# Shaping a minibinder against the strands of TehB

A phenylalanine stands out from a strand of the putative S-adenosyl-L-methionine-dependent methyltransferase TehB, and two helices of an 80-residue minibinder gather around its ring.

The target sequence: MSHLRIPKNWTIQRSTAFFTKENVPPVLLSHHNTAKDVFGQLCVMEGQVVYYGFANSTATEPEVRVEINAGQFATSPPQYWHRIELSDDAQFNINFWSDADKKSEVLFSGKK

The starting binder: KKLTEEEKLEEAYEELQKALKKENLYISFEEFKSYARNNRKQFFSESDDDDSDDEFEQFLAQLAMALLKRLAYLARKRRR

Backbone model:
């Protein structure tokens, strides 16, 4: 899971507004994943976001820990269980990437 | 033929510049390369070999899109 095999012809399907601790969707702070064929690119503008990856939806011990500082990004592969933690001054957004030729109508796991 | 890493950086930078001009934003090539170095460690694993060219190009595409967002953010912040 730590090796990214990035499909050719990735395109951004959606880019979020900027989040802080005040408006971050709560789902991001607990175990969640993206839909099949959707990569999430987390881009940090201020502060720090720590990304934790898990072997499954119920694992309590992360297998991956990545510190993402201002000016950096990290990419989460499709269907990978993860969560984040925010520093007090964190500001970030997420770009979602998928295959351009298979314009995805479902960009996220679950409803949204 | 195969492009060098510098040539790939130049191509990615030119594409980013096109998008930035629409927003009246600017980044120098040296700044772009600095962001690339700053982000490269997280992106590449130690075990990749022959497919590294495709991975580097995808990395540069991701970097460009992140910088579009970051440069817009910084420009908005300066107006305050």
């Amino acid at each position: 899971m730590s090796h990214l095999r990035i499909p050719k012809n990735w395109t951004i399907q959606r880019s979020t507004a900027f989040f802080t601790k005040e408006n971050v969707p709560p789902v991001l702070l607990s175990h969640h994943n993206t839909a099949k064929d959707v990569f999430g690119q987390l881009c940090v503008m201020e502060g720090q976001v720590v990304y934790y990856g898990f072997a499954n939806s119920t694992a309590t011990e992360p297998e991956v820990r990545v510190e993402i500082n201002a000016g950096q990004f990290a990419t989460s592969p499709p269907q990978y269980w993860h969560r984040i933690e925010l520093s007090d001054d964190a500001q970030f957004n997420i770009n979602f990437w998928s295959d351009a030729d298979k314009k995805s109508e479902v960009l996220f796991s679950g409803k949204k | 033929k195969k492009l060098t890493e510098e040539e790939k950086l130049e191509e990615a930078y030119e594409e980013l510049q096109k998008a930035l001009k629409k927003e009246n934003l600017y980044i120098s090539f040296e700044e772009f390369k600095s962001y690339a170095r700053n982000n490269r460690k997280q992106f590449f694993s130690e075990s990749d070999d022959d497919d590294s060219d495709d991975e580097f190009e995808q990395f540069l595409a991701q970097l460009a899109m992140a910088l579009l967002k970051r440069l817009a953010y910084l420009a908005r912040k300066r107006r305050r």

That phenylalanine is target F73. The binder's second helix lies beside it and the neighbouring G71 and Q72, while the third crosses the strands bearing target W97, C43 and M45. An acidic loop joins these helices near target R5.

Every structure and outcome here is a computer prediction, and none is a measurement of binding. Each variant is made from the best design so far, called the parent, and compared with it.

## The third helix on the target's strands

Q: Binder M65 rests against target I12 and W97. What happens with M65D?

A: The substitution is predicted to destabilize the complex, so the starting design remains the parent. Aspartate still touches I12 and forms a hydrogen bond to target N95, but it loses W97. That bond probably cannot repay the cost of putting a short, charged side chain where methionine covers a hydrophobic surface.

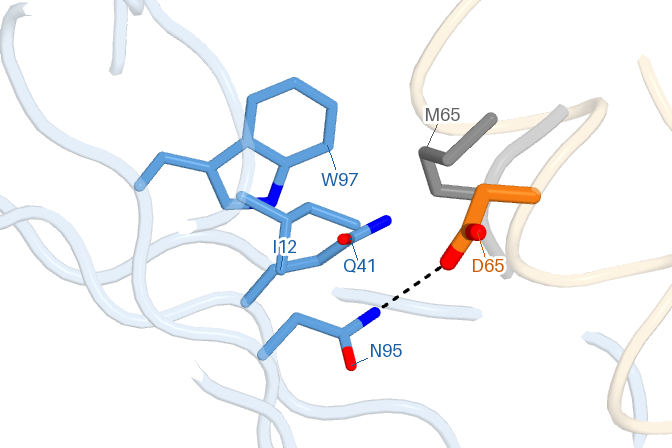
M65D, with the old side chain in gray, the new one in orange, and target I12, Q41, N95 and W97 in blue. These views use one predicted model apiece and draw its polar contacts as dashes; the text counts only contacts that most of the models share.

Q: Next door, binder A66 meets target C43 and F73. How does A66F fare?

A: It is predicted to stabilize the complex, and this variant becomes the parent. Phenylalanine keeps both contacts and also reaches target M45, G71 and Q72. The ring seems to fill space that alanine leaves empty, helped by the absence of a side chain on G71.

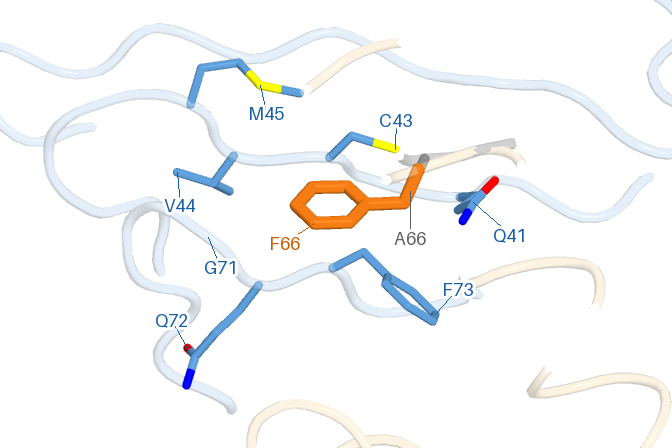
A66F among target C43, M45, G71, Q72 and F73.

Q: In this parent, binder F43 has no lasting target contact. Binder Q62 touches target F73 and W97 and hydrogen-bonds to T75 and, through its own backbone, to Q41. What do F43Y and Q62A do together?

A: The pair is predicted to stabilize the complex, and both substitutions join F66 in the new parent. Y43 lies against target R5, F73 and T75 and hydrogen-bonds to the backbone of I6. A62 gives up the T75 bond but keeps the other contacts. The tyrosine hydroxyl may anchor its ring while alanine makes room, though neither substitution is tested alone.

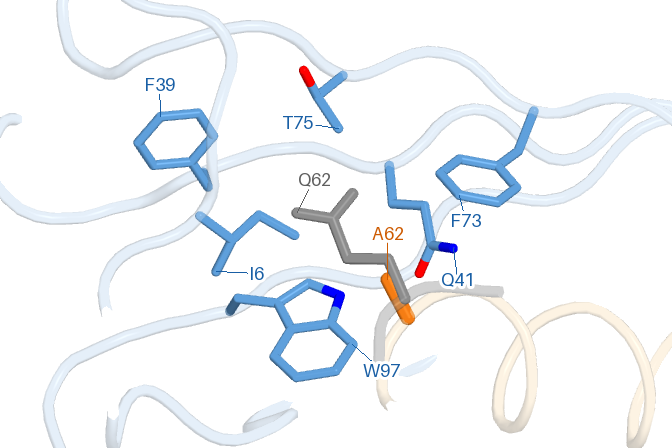
Q62A beside target Q41, F73, T75 and W97.

## Along the target's N-terminal loop

Q: Binder Q58 now touches target I6 and P7 and hydrogen-bonds to the backbone of P7 and W10. What follows from Q58E?

A: A less stable complex is predicted, and the parent stays. Glutamate shifts to target K8, touching it and bonding to its backbone. Glutamine can both donate and accept hydrogen bonds, whereas glutamate only accepts, which probably explains why such a similar shape fails to keep the original bonds.

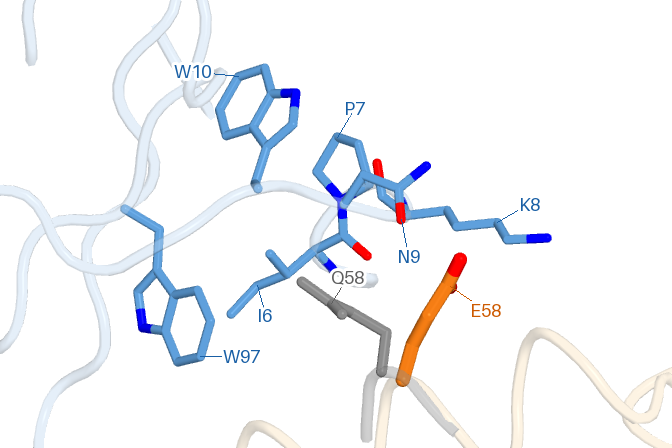
Q58E near target I6, P7, K8 and W10.

Q: Binder R70 lies against target M45 and G71 and bonds to the M45 backbone. Suppose R70L comes with Q58Y, which replaces the glutamine bonded to target P7 and W10. What then?

A: This combination is predicted to destabilize the complex and is set aside. Y58 touches only target K8, and L70 only M45. Both positions lose their hydrogen bonds to the target backbone, a plausible cause, although the cost cannot be divided between them.

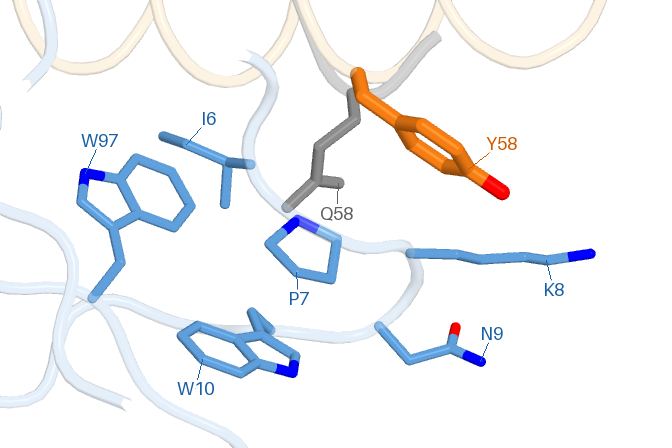
Q58Y with target I6, P7, K8 and W10.

Q: Binder F44 leans on target R5, while binder A61 just grazes target W97. What is the effect of F44M with A61P?

A: The prediction is destabilization, so neither is kept. M44 has no persistent target contact, and P61 remains at the fringe of W97. Losing the ring against arginine could matter, as could placing proline, which lacks a backbone amide hydrogen, inside a helix.

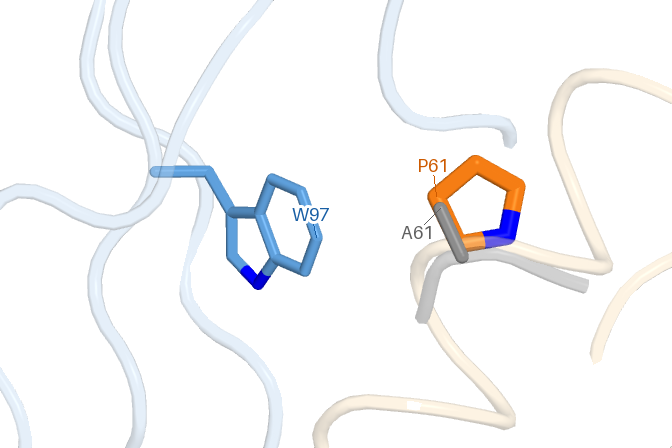
A61P next to target W97.

Q: In the binder's acidic loop, D50 only brushes target R5. How does the charge reversal D50K turn out?

A: Predicted stability is about the same, and the parent is retained. Lysine finds no regular partner on the target. This position probably sits too loosely against R5 for its charge to count for much.

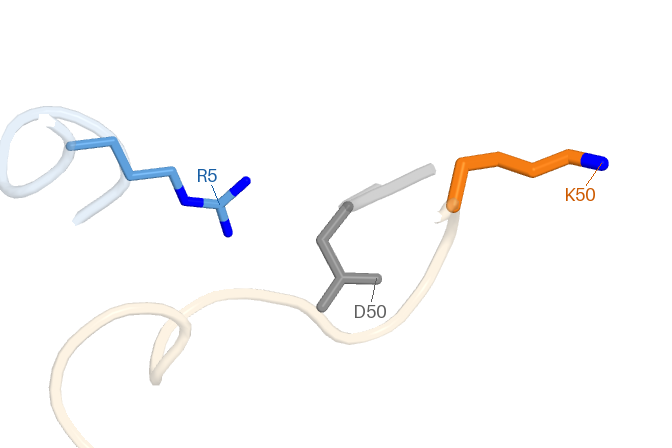
D50K near target R5.

Q: Binder D49 is likewise at the edge of target R5. What about D49E?

A: The complex is predicted to be about as stable as before, so D49 stays. Glutamate keeps the charge and adds length without settling on the target, as might be expected of a side chain facing solvent.

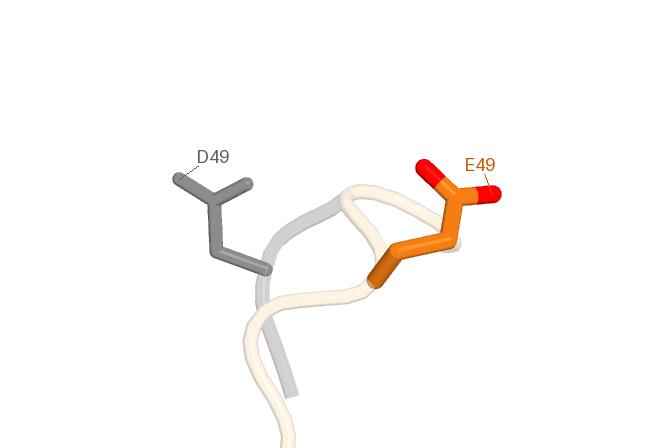
D49E, with no target residue close enough to be drawn.

Q: Binder Q42 touches target V66, and binder Q58 holds the backbone of target P7 and W10. Where does Q42L with Q58E lead?

A: Together they are predicted to destabilize the complex, and both are dropped. L42 keeps V66 and adds target Q72. E58 touches target P7 and K8 and bonds to the N9 backbone in place of its former partners. Since Q58E is unfavorable alone, it is the likely cause, and the effect of leucine remains unknown.

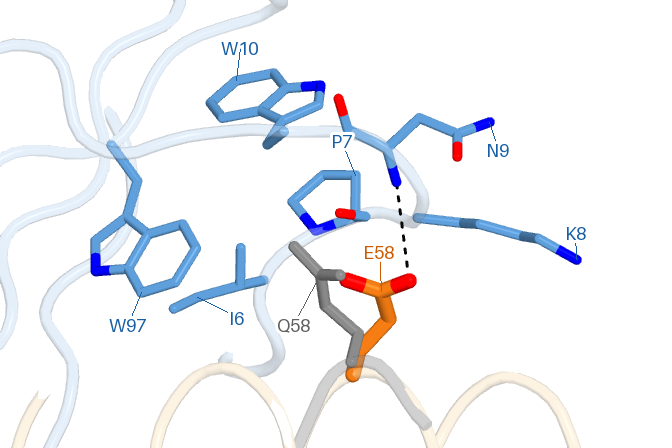
Q58E alongside target P7, K8, N9 and W10.

Q: What if D50K, at the binder aspartate that skims target R5, accompanies Q58E, at the glutamine bonded to target P7 and W10?

A: Predicted stability falls, leaving the parent in place. K50 has no steady partner, and E58 makes only glancing contact with target R5 through K8. Given that D50K alone changes little, the loss of glutamine's backbone bonds is again the simplest reading.

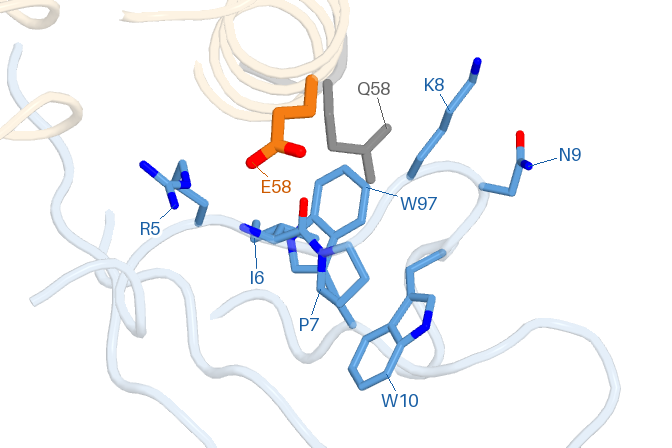
Q58E with target R5, I6, P7, K8 and W10.

## Across the central strands

Q: Binder K69 hydrogen-bonds to target S15 and the T16 backbone, and lies against F18 and N93. How does the complex respond to K69Q?

A: Little change in stability is predicted, and lysine is retained. Glutamine keeps the S15 bond and forms others to target N93 and N95, while letting go of T16 and F18. One set of contacts appears to be worth about as much as the other in this largely polar patch.

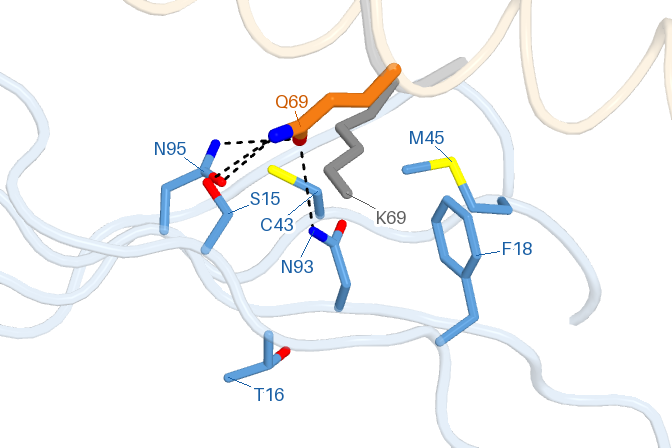
K69Q among target S15, T16, F18, N93 and N95.

Q: Binder N39 bonds to the backbone of target G71 and F73 and touches Q72 and F73. Binder F66 covers those residues along with target C43 and M45. What comes of N39A with F66L?

A: This variant is predicted to destabilize the complex greatly and is discarded. A39 has no lasting hold on the target, and L66 no longer reaches M45. Binder Y35 and Q42 also lose contacts, and binder Y43 loses its bond to target I6. The second helix may be loosening as the core packing thins, but the two substitutions cannot be judged separately.

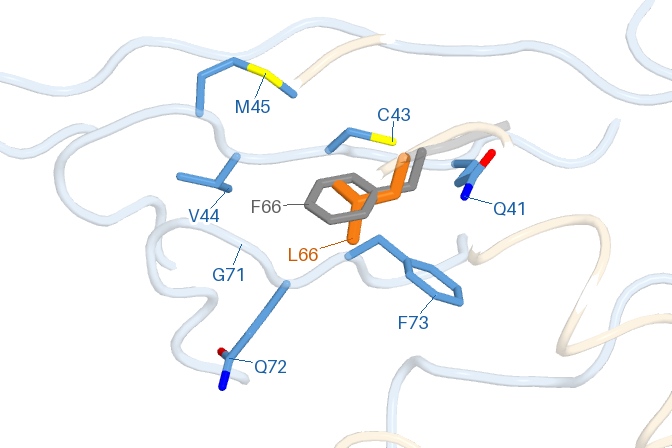
F66L beside target C43, M45, G71, Q72 and F73.

## Near target R5 and K8

Q: Binder D51 pairs with target R5 in the starting design but has no consistent contact in the present parent. What does D51L do?

A: It is predicted to destabilize the complex, so aspartate stays. Leucine merely grazes R5. Binder E46 loses its contact with target L4, but that also happens in variants with unchanged predicted stability. The contacts do not explain this result.

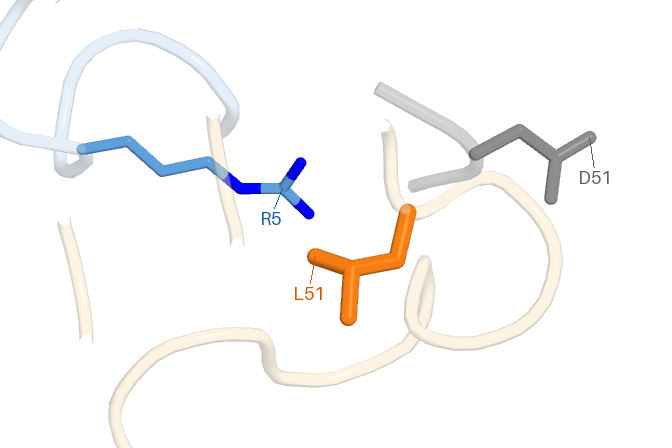
D51L near target R5.

Q: Binder A61 sits just within reach of target W97. What happens with A61R?

A: Predicted stability hardly moves, and the parent stands. Arginine only skims target K8 and W97. The position seems to have room for a long side chain but little for it to grip.

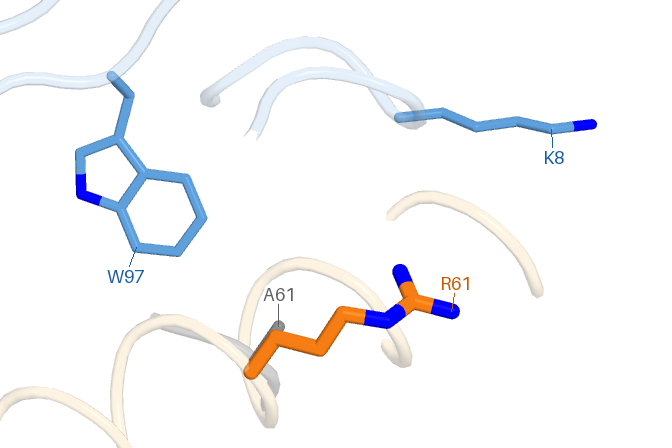
A61R with target K8 and W97.

Q: Binder D54 touches target K8, while binder K69 engages target S15, T16, F18 and N93. How do D54E and K69Q fare as a pair?

A: They are predicted to leave stability roughly unchanged and are not carried forward. E54 adds a salt bridge to K8, and Q69 again bonds to target S15, N93 and N95. The bridge may bring little because water competes well for exposed charges.

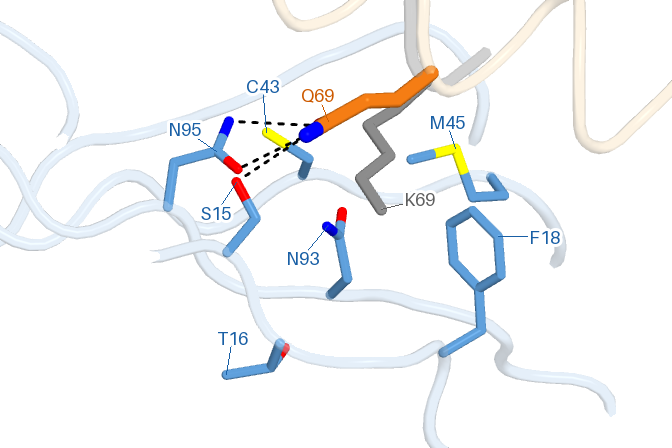
K69Q beside target S15, T16, F18, N93 and N95.

## Around target G71 and F73

Q: Binder A62 touches target F73 and W97, with its backbone bonded to Q41, and binder L63 also meets F73. What results from A62L with L63Y?

A: The complex is predicted to lose stability, so the parent is kept. L62 retains F73 and W97 but lacks the Q41 bond. Y63 still meets F73 and bonds to the target G71 backbone, while binder N39 loses its own G71 bond and its packing against F73. The larger side chains may crowd an already fitted region, though either could be responsible.

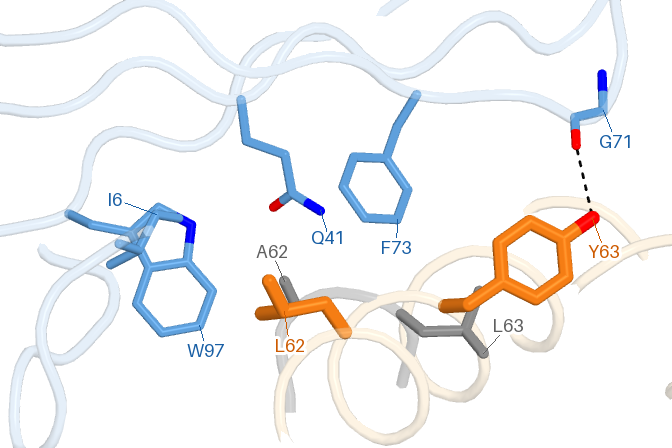
A62L and L63Y among target Q41, G71, F73 and W97.

Q: On the binder's second helix, Y35 rests on target G71 and Q42 on target V66. What about Y35F with Q42N?

A: No clear shift in stability is predicted, and the parent remains. F35 keeps the G71 contact, suggesting that the hydroxyl is dispensable. The shorter N42 only brushes target L4, V66, Q72 and F73, so close contact with V66 may matter little, unless the two effects offset each other.

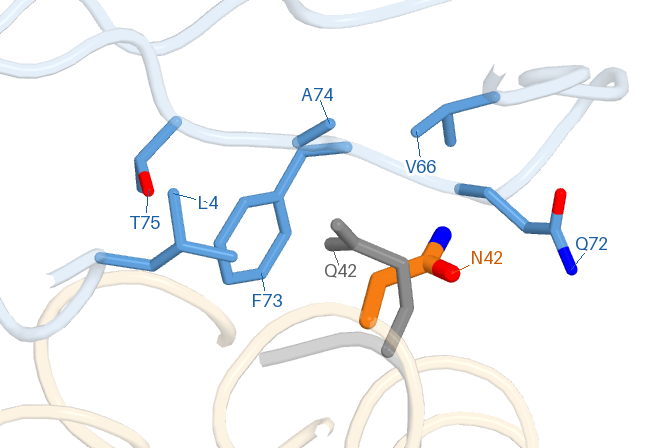
Q42N near target L4, V66, Q72 and F73.

## What TehB wants from a binder

The best design overall carries F43Y, Q62A and A66F, and is predicted to form a far more stable complex than the starting binder, with a confidently modelled interface.

Its sequence: KKLTEEEKLEEAYEELQKALKKENLYISFEEFKSYARNNRKQYFSESDDDDSDDEFEQFLAALAMFLLKRLAYLARKRRR

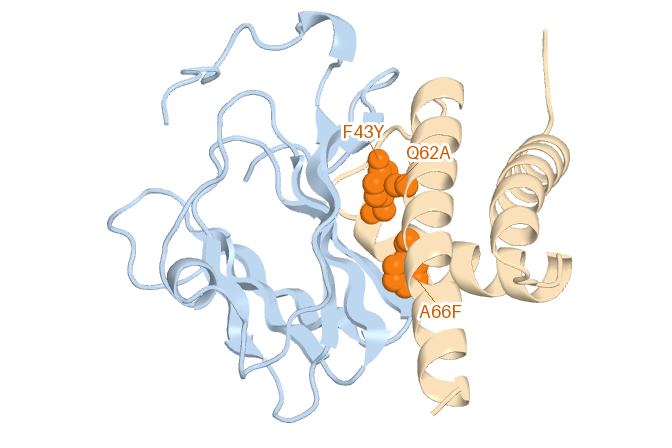
The whole final complex, with the target in pale blue, the binder in pale orange and the side chains that differ from the start as orange spheres.

The predictions favor a closely fitted hydrophobic core around target F73. An aromatic ring at binder position 66 spans target C43, M45 and G71 through F73, and a nonpolar side chain at binder 65 covers target I12 and W97. Tyrosine at binder 43 and a small residue at 62 are favored as a pair.

Around that core, they favor side chains that hydrogen-bond to the target's backbone. The clearest case is glutamine at binder 58, facing target P7 and W10. Binder N39 and R70 play similar roles, although each is changed only alongside another substitution. Binder Y73 and K77 engage target E46 in the modelled complex, but their importance is untested.

There is more latitude at binder 49, 50 and 69, and arginine is tolerated at 61. The predictions argue against acidic residues at binder 58 or 65 and against leucine at 51. With less certainty, because the evidence comes from pairs, they also discourage trimming binder 39 and 66 together, enlarging 62 and 63 together, and combining loss of the ring at 44 with a proline in the third helix.